# Designing a minibinder for a Bacillaceae OmpA family protein

The binder covers an exposed strand of this OmpA family protein, along with neighboring helices and the N-terminal loop. Every structure and outcome here is computed, not measured.

Target: MLTTDDEEIKIQLPDEILFDHDKSDLKPDAQDTLNELIQSLETLKEDTVIQINGHTDSTGDDQYNMTLSENRAKAIEAYLRQSEKVNHMQISIHGFGETRPIAPNNTEEGKAKNRRVEIVINPK

Starting binder, 89 residues: MDILKIFFFLEKRFGLDVKEAIDKIKELAKKGKEGEIYFEADDGDTLNFKLEKLDPNDPDDRYEYELTIELNSKKYKNIKVIFKFNVDQ

The binder's fourth strand pairs with target E8, K10 and Q12 through backbone hydrogen bonds, while its first helix meets the target helix around E36 and S40. Each round mutates the baseline, the best binder so far. Mutations come in groups, so explanations are inferences.

## Round 1

Binder K75 forms a salt bridge with target D32, while K77 and V81 contact target I17 and I11. Would K75Q, K77R and V81N make binding suffer?

Prediction: Yes, severely. No reliable pose emerges, so the new contacts are unknown. Losing a charge pair and placing a polar group against isoleucine may both contribute.

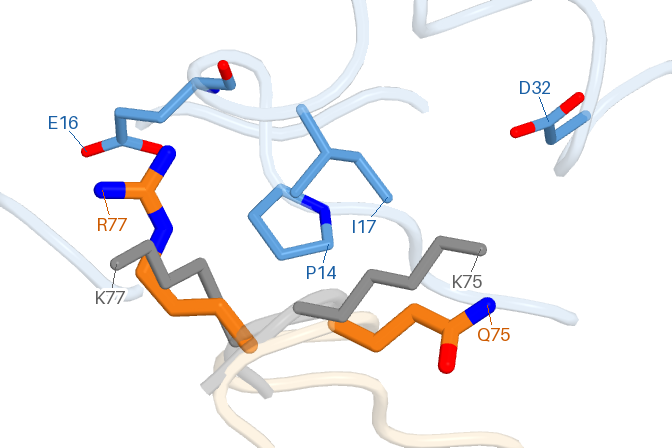
K75Q and K77R (old side chains gray, new orange), overlaid on the earlier pose near target E16, I17 and D32 (blue). The close-ups each come from a single predicted structure, whose polar contacts are dashed; the text counts only contacts that most of the models share.

## Round 2

Binder I3 grazes target L2, and D60 makes a backbone hydrogen bond to target K124. What would you expect from I3Y and D60N?

Prediction: Probably little change, so the baseline stays. Y3 only brushes target E7, I9 and L44, and N60 has no lasting contact, suggesting that the lost bond matters little.

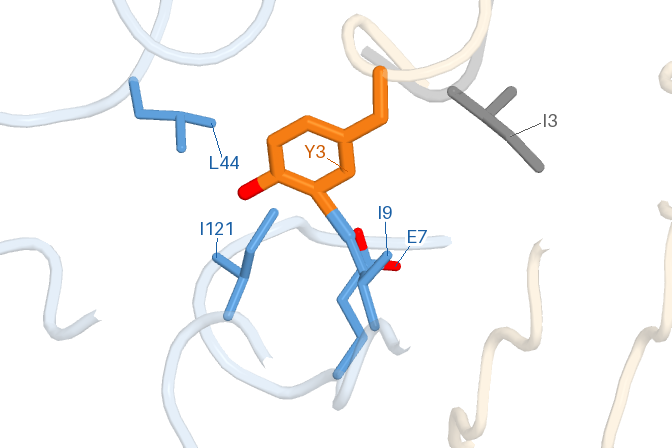
I3Y near target E7, I9 and L44, with the old binder overlaid on the new pose.

## Round 3

Binder V81 rests against target I11, and F85 against target L2. Are V81Y and F85N likely to make the binder stickier?

Prediction: No, likely less sticky, and both are dropped. Y81 still meets target I11, while N85 hydrogen-bonds to target E7. That bond may not repay the lost hydrophobic contact, or tyrosine may fit poorly.

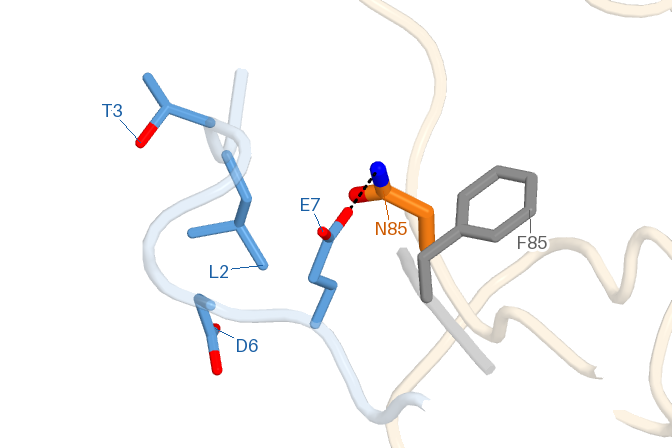
F85N with target L2, T3, D6 and E7.

## Round 4

Binder K26 contacts target L2, and N78 skims target Q12 and P14. Are K26P and N78L a gain, a loss or neutral for binding?

Prediction: A loss, so the baseline stands. P26 touches target M1 and L2 and L78 remains peripheral, but binder Y63 loses target D6 and E8. Proline may distort the binder's second helix.

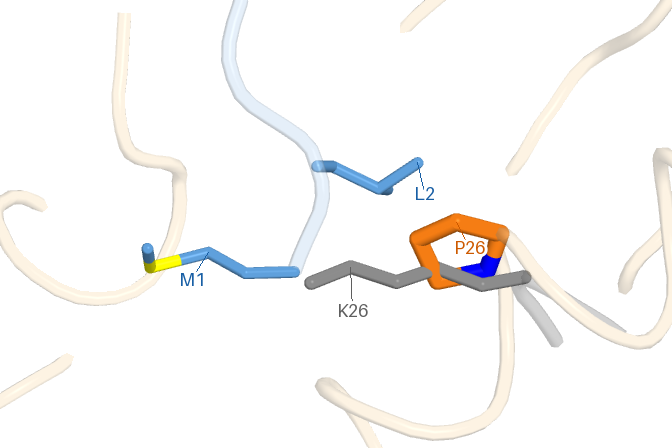
K26P beside target M1 and L2.

## Round 5

Binder K5 touches target T43 and makes a backbone hydrogen bond to target S40. Binder D61 grazes target K124, and N86 has no steady partner. Are K5Y, D61S and N86I worth keeping?

Prediction: Not especially; binding barely changes. Y5 retains target T43 without the bond, S61 makes no stable contact, and I86 brushes target T3 and D6. The added hydrophobic surface seems little used.

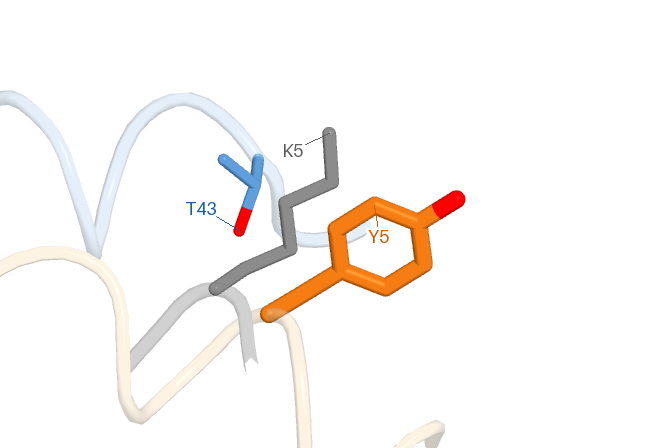
K5Y beside target T43.

## Round 6

Binder Y76 lies against target T33, and K77 against target I17. Would binding suffer with Y76F and K77Y?

Prediction: Yes, greatly, and neither is kept. F76 leaves target T33 and only skims I17, which Y77 still contacts. This loop may need the tyrosine hydroxyl at 76 or the flexible lysine at 77.

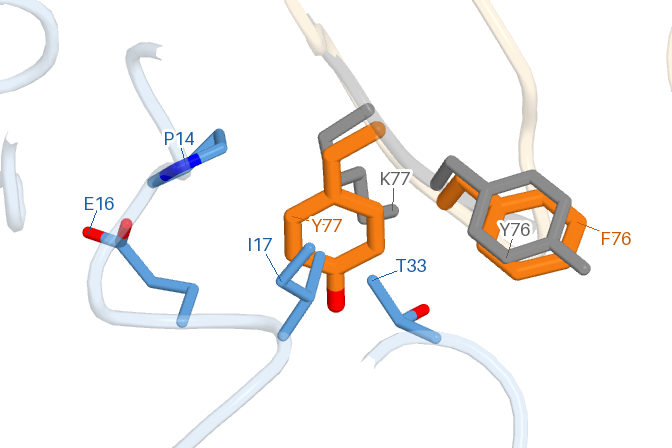
Y76F and K77Y with target E16, I17 and T33.

## Round 7

Binder D2 has no regular partner, and F83 contacts target I9. What might D2Q and F83H do to binding?

Prediction: Probably strengthen it, making this the new baseline. Q2 reaches target L44, while H83 keeps target I9 and hydrogen-bonds to target E7. Histidine, a ring with polar nitrogens, plausibly suits this boundary between hydrophobic and acidic surface.

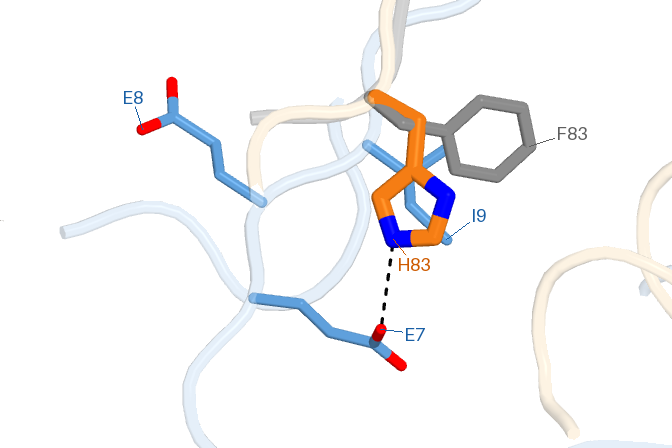
F83H with target E7, E8 and I9.

## Round 8

Binder K12 forms a salt bridge with target E36, while R13 has no steady contact. Would K12R and R13L make the binder stickier?

Prediction: Yes, likely stickier, and both join the baseline. R12 keeps the bridge and hydrogen-bonds to target Q39, S40 and the E36 backbone. L13 settles against target E36, and binder F9 gains target L13. The helices may now fit more closely.

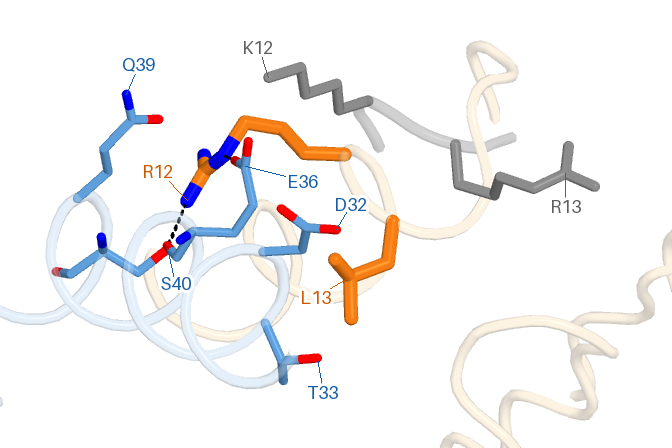
K12R and R13L with target E36, Q39 and S40.

## Round 9

Binder I6 contacts target I9 and I11, while F9 touches target L13, T33, E36 and L37, with a backbone hydrogen bond to S40. Are I6L and F9L a gain, a loss or neutral?

Prediction: A loss, so both are discarded. L6 trades target I11 for S40 and L44, while L9 gains target I11 but loses L13 and T33. Leucine may fill the ring's space less well.

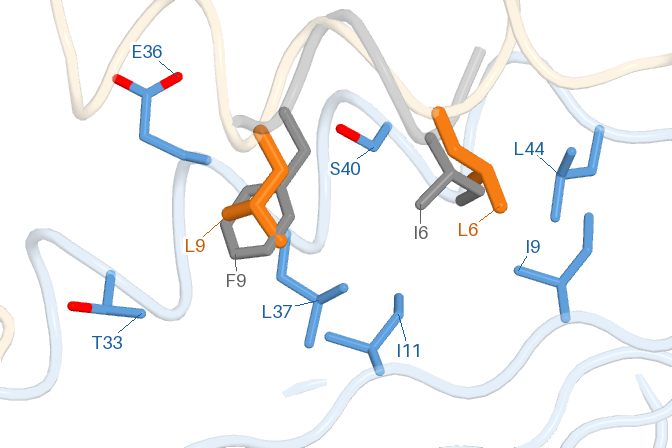
I6L and F9L with target I9, I11, T33, L37 and L44.

## Round 10

Binder F8 grazes target S40, and R12 bonds with target E36, Q39 and S40. Would F8K and R12K be worth adopting?

Prediction: Not especially; binding is similar and the baseline stays. K8 remains marginal. K12 touches target E36 and bonds to Q39 but lacks the salt bridge, so arginine's fuller network appears dispensable.

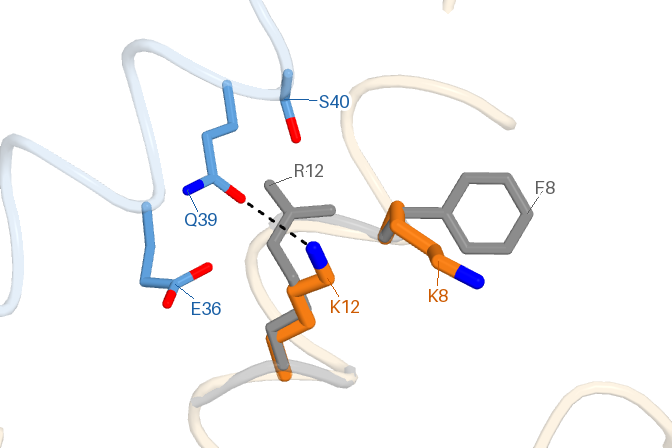
F8K and R12K with target E36, Q39 and S40.

## Round 11

Binder K26 now has no steady contact, and I82 pairs backbones with target K10. Would K26A and I82F hurt binding?

Prediction: Yes, and the baseline stands. A26 grazes target L2, and F82 keeps the pairing while adding contact with target K10 and Q12. Binder Q2 loses a backbone bond to target E7, but the contacts offer no clear explanation.

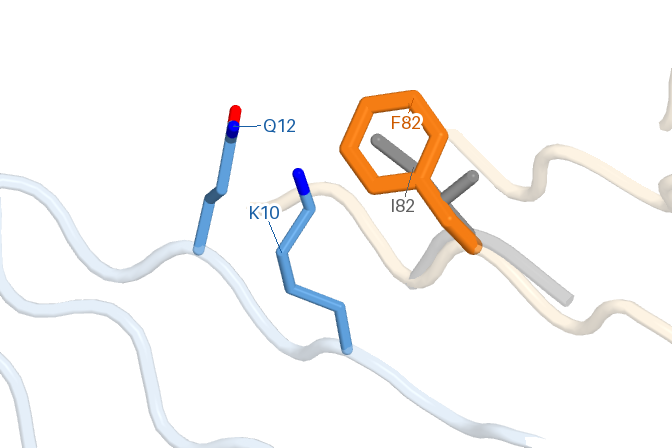
I82F with target K10 and Q12.

## Round 12

Binder M1 brushes target E7, while K26 and A41 lack steady partners. What do you expect of M1S, K26F and A41K?

Prediction: Probably stronger binding, and all three enter the baseline. S1 hydrogen-bonds to target E7, F26 lies against target L2, and K41 stays unengaged. Binder Q2 also gains target K45. Pairing polar with acidic and aromatic with hydrophobic may secure the target's N-terminal region.

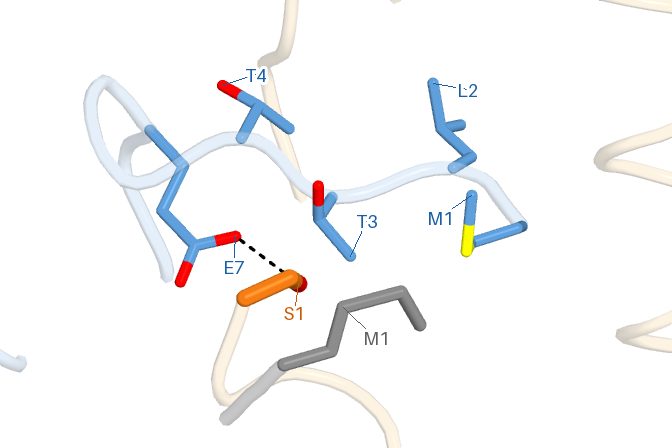
M1S with target M1, L2, T4 and E7.

## Round 13

Binder K77 touches target E16 and I17, and I79 touches target L13 and I17. Are K77F and I79V likely to add stickiness?

Prediction: No, likely less sticky, so neither stays. F77 adds target P14, but the shorter V79 loses target I17, and binder R62 loses its salt bridge to target D6. Reduced hydrophobic coverage or removing a positive charge near target E16 could be responsible.

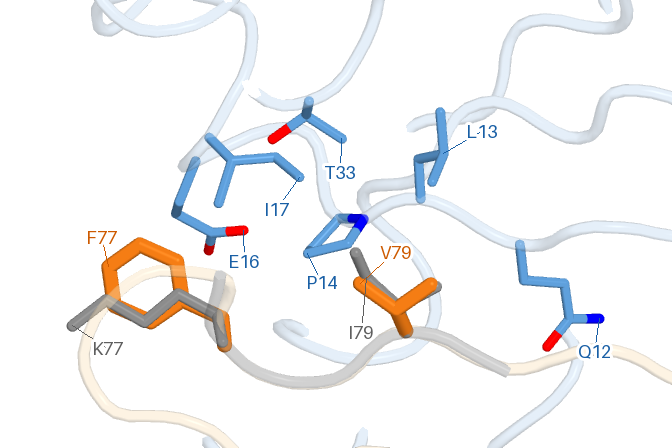
K77F and I79V with target L13, P14, E16 and I17.

## Round 14

Binder Q2 contacts target L44 and K45, with hydrogen bonds involving backbone at target E7 and K45. Binder K80 pairs backbones with target Q12. Are Q2E and K80E a gain, a loss or neutral?

Prediction: Neutral, leaving the baseline unchanged. The hydrogen bonds survive, probably because they rely on backbone atoms. E80 adds a salt bridge to target K113 without evident net benefit.

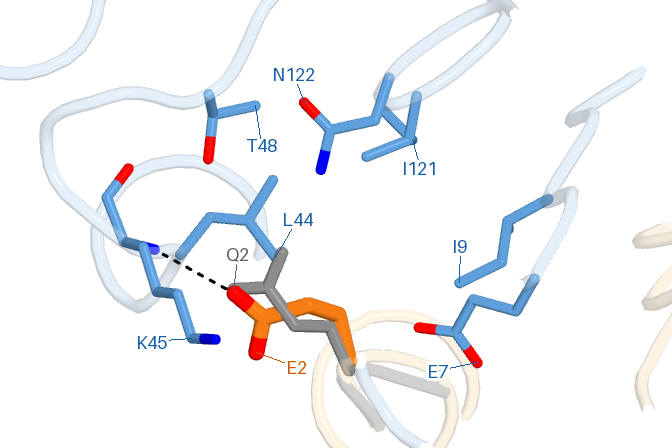
Q2E with target E7, L44 and K45.

## Round 15

Binder F9 sits against target L13, T33, E36 and L37, I82 pairs with target K10, and D88 skims target L2 and T3. Are F9Y, I82L and D88Y worth keeping?

Prediction: Not especially; binding holds steady. Y9 occupies the same site and hydrogen-bonds to target T33, L82 touches target K10 and Q12, and Y88 meets target M1, T3 and T4. Binder K77 and I79 both lose target I17, perhaps offsetting those additions.

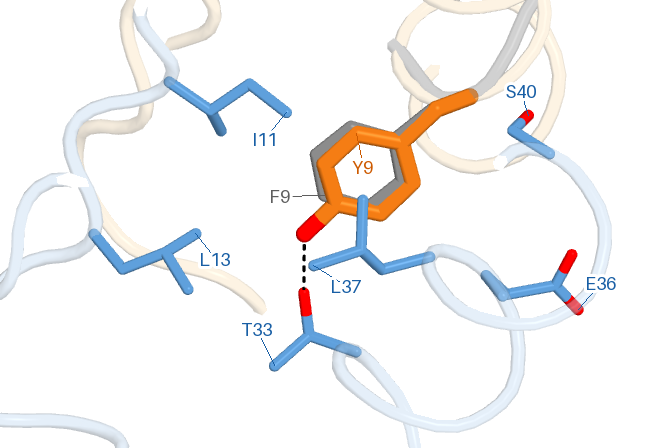
F9Y with target L13, T33, E36 and L37.

## Round 16

Binder Q2 engages target E7, L44 and K45, while V81 rests on target I11. Would binding suffer with Q2W and V81R?

Prediction: Yes, sharply, and the baseline stays. W2 retains only target L44, R81 shifts to target I9, and binder S1 loses its bond to target E7. Tryptophan may crowd the binder's N-terminus, and arginine probably suits the hydrophobic strand surface poorly.

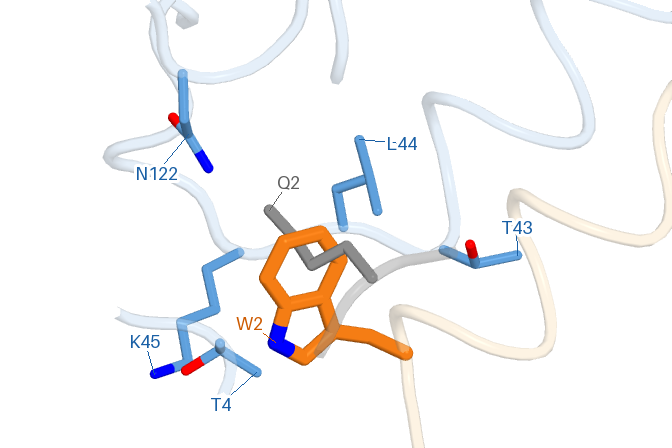
Q2W near target T43, L44 and K45, with the old binder overlaid on the new pose.

## What this target wants

The best design comes from round 12 and carries M1S, D2Q, K12R, R13L, K26F, A41K and F83H. Its modelled interface is confident, and its predicted binding is far better than the starting binder's.

Final binder: SQILKIFFFLERLFGLDVKEAIDKIFELAKKGKEGEIYFEKDDGDTLNFKLEKLDPNDPDDRYEYELTIELNSKKYKNIKVIHKFNVDQ

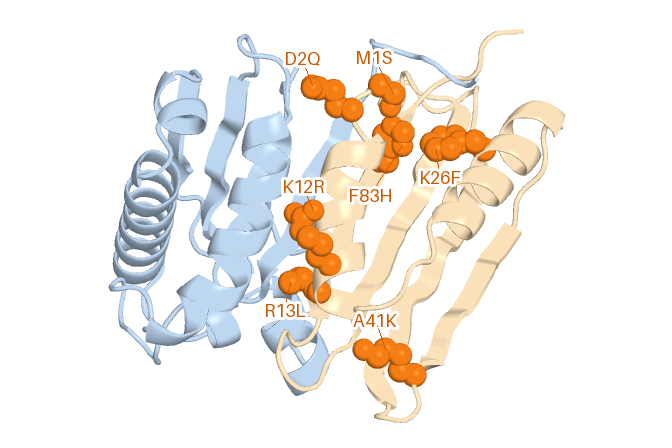
The final complex, with the target pale blue, the binder pale orange and mutated side chains as orange spheres.

The predictions favor a strand at binder 80–84 paired with target E8, K10 and Q12, with hydrophobic I6, I79 and V81 covering target I9, I11, L13 and I17. Along the target's helix, they favor an aromatic ring at binder 9, arginine or lysine at 12, and leucine at 13. Polar binder residues 1, 2 and 83 suit the area around target E7 and K45, while binder F26 covers target L2.

The predictions also favor keeping binder K75, Y76 and K77 beside target D32, T33, E16 and I17. They discourage polar or bulky replacements at binder 81, aromatics at 77, tryptophan at 2 and proline at 26, although none of these was tested alone.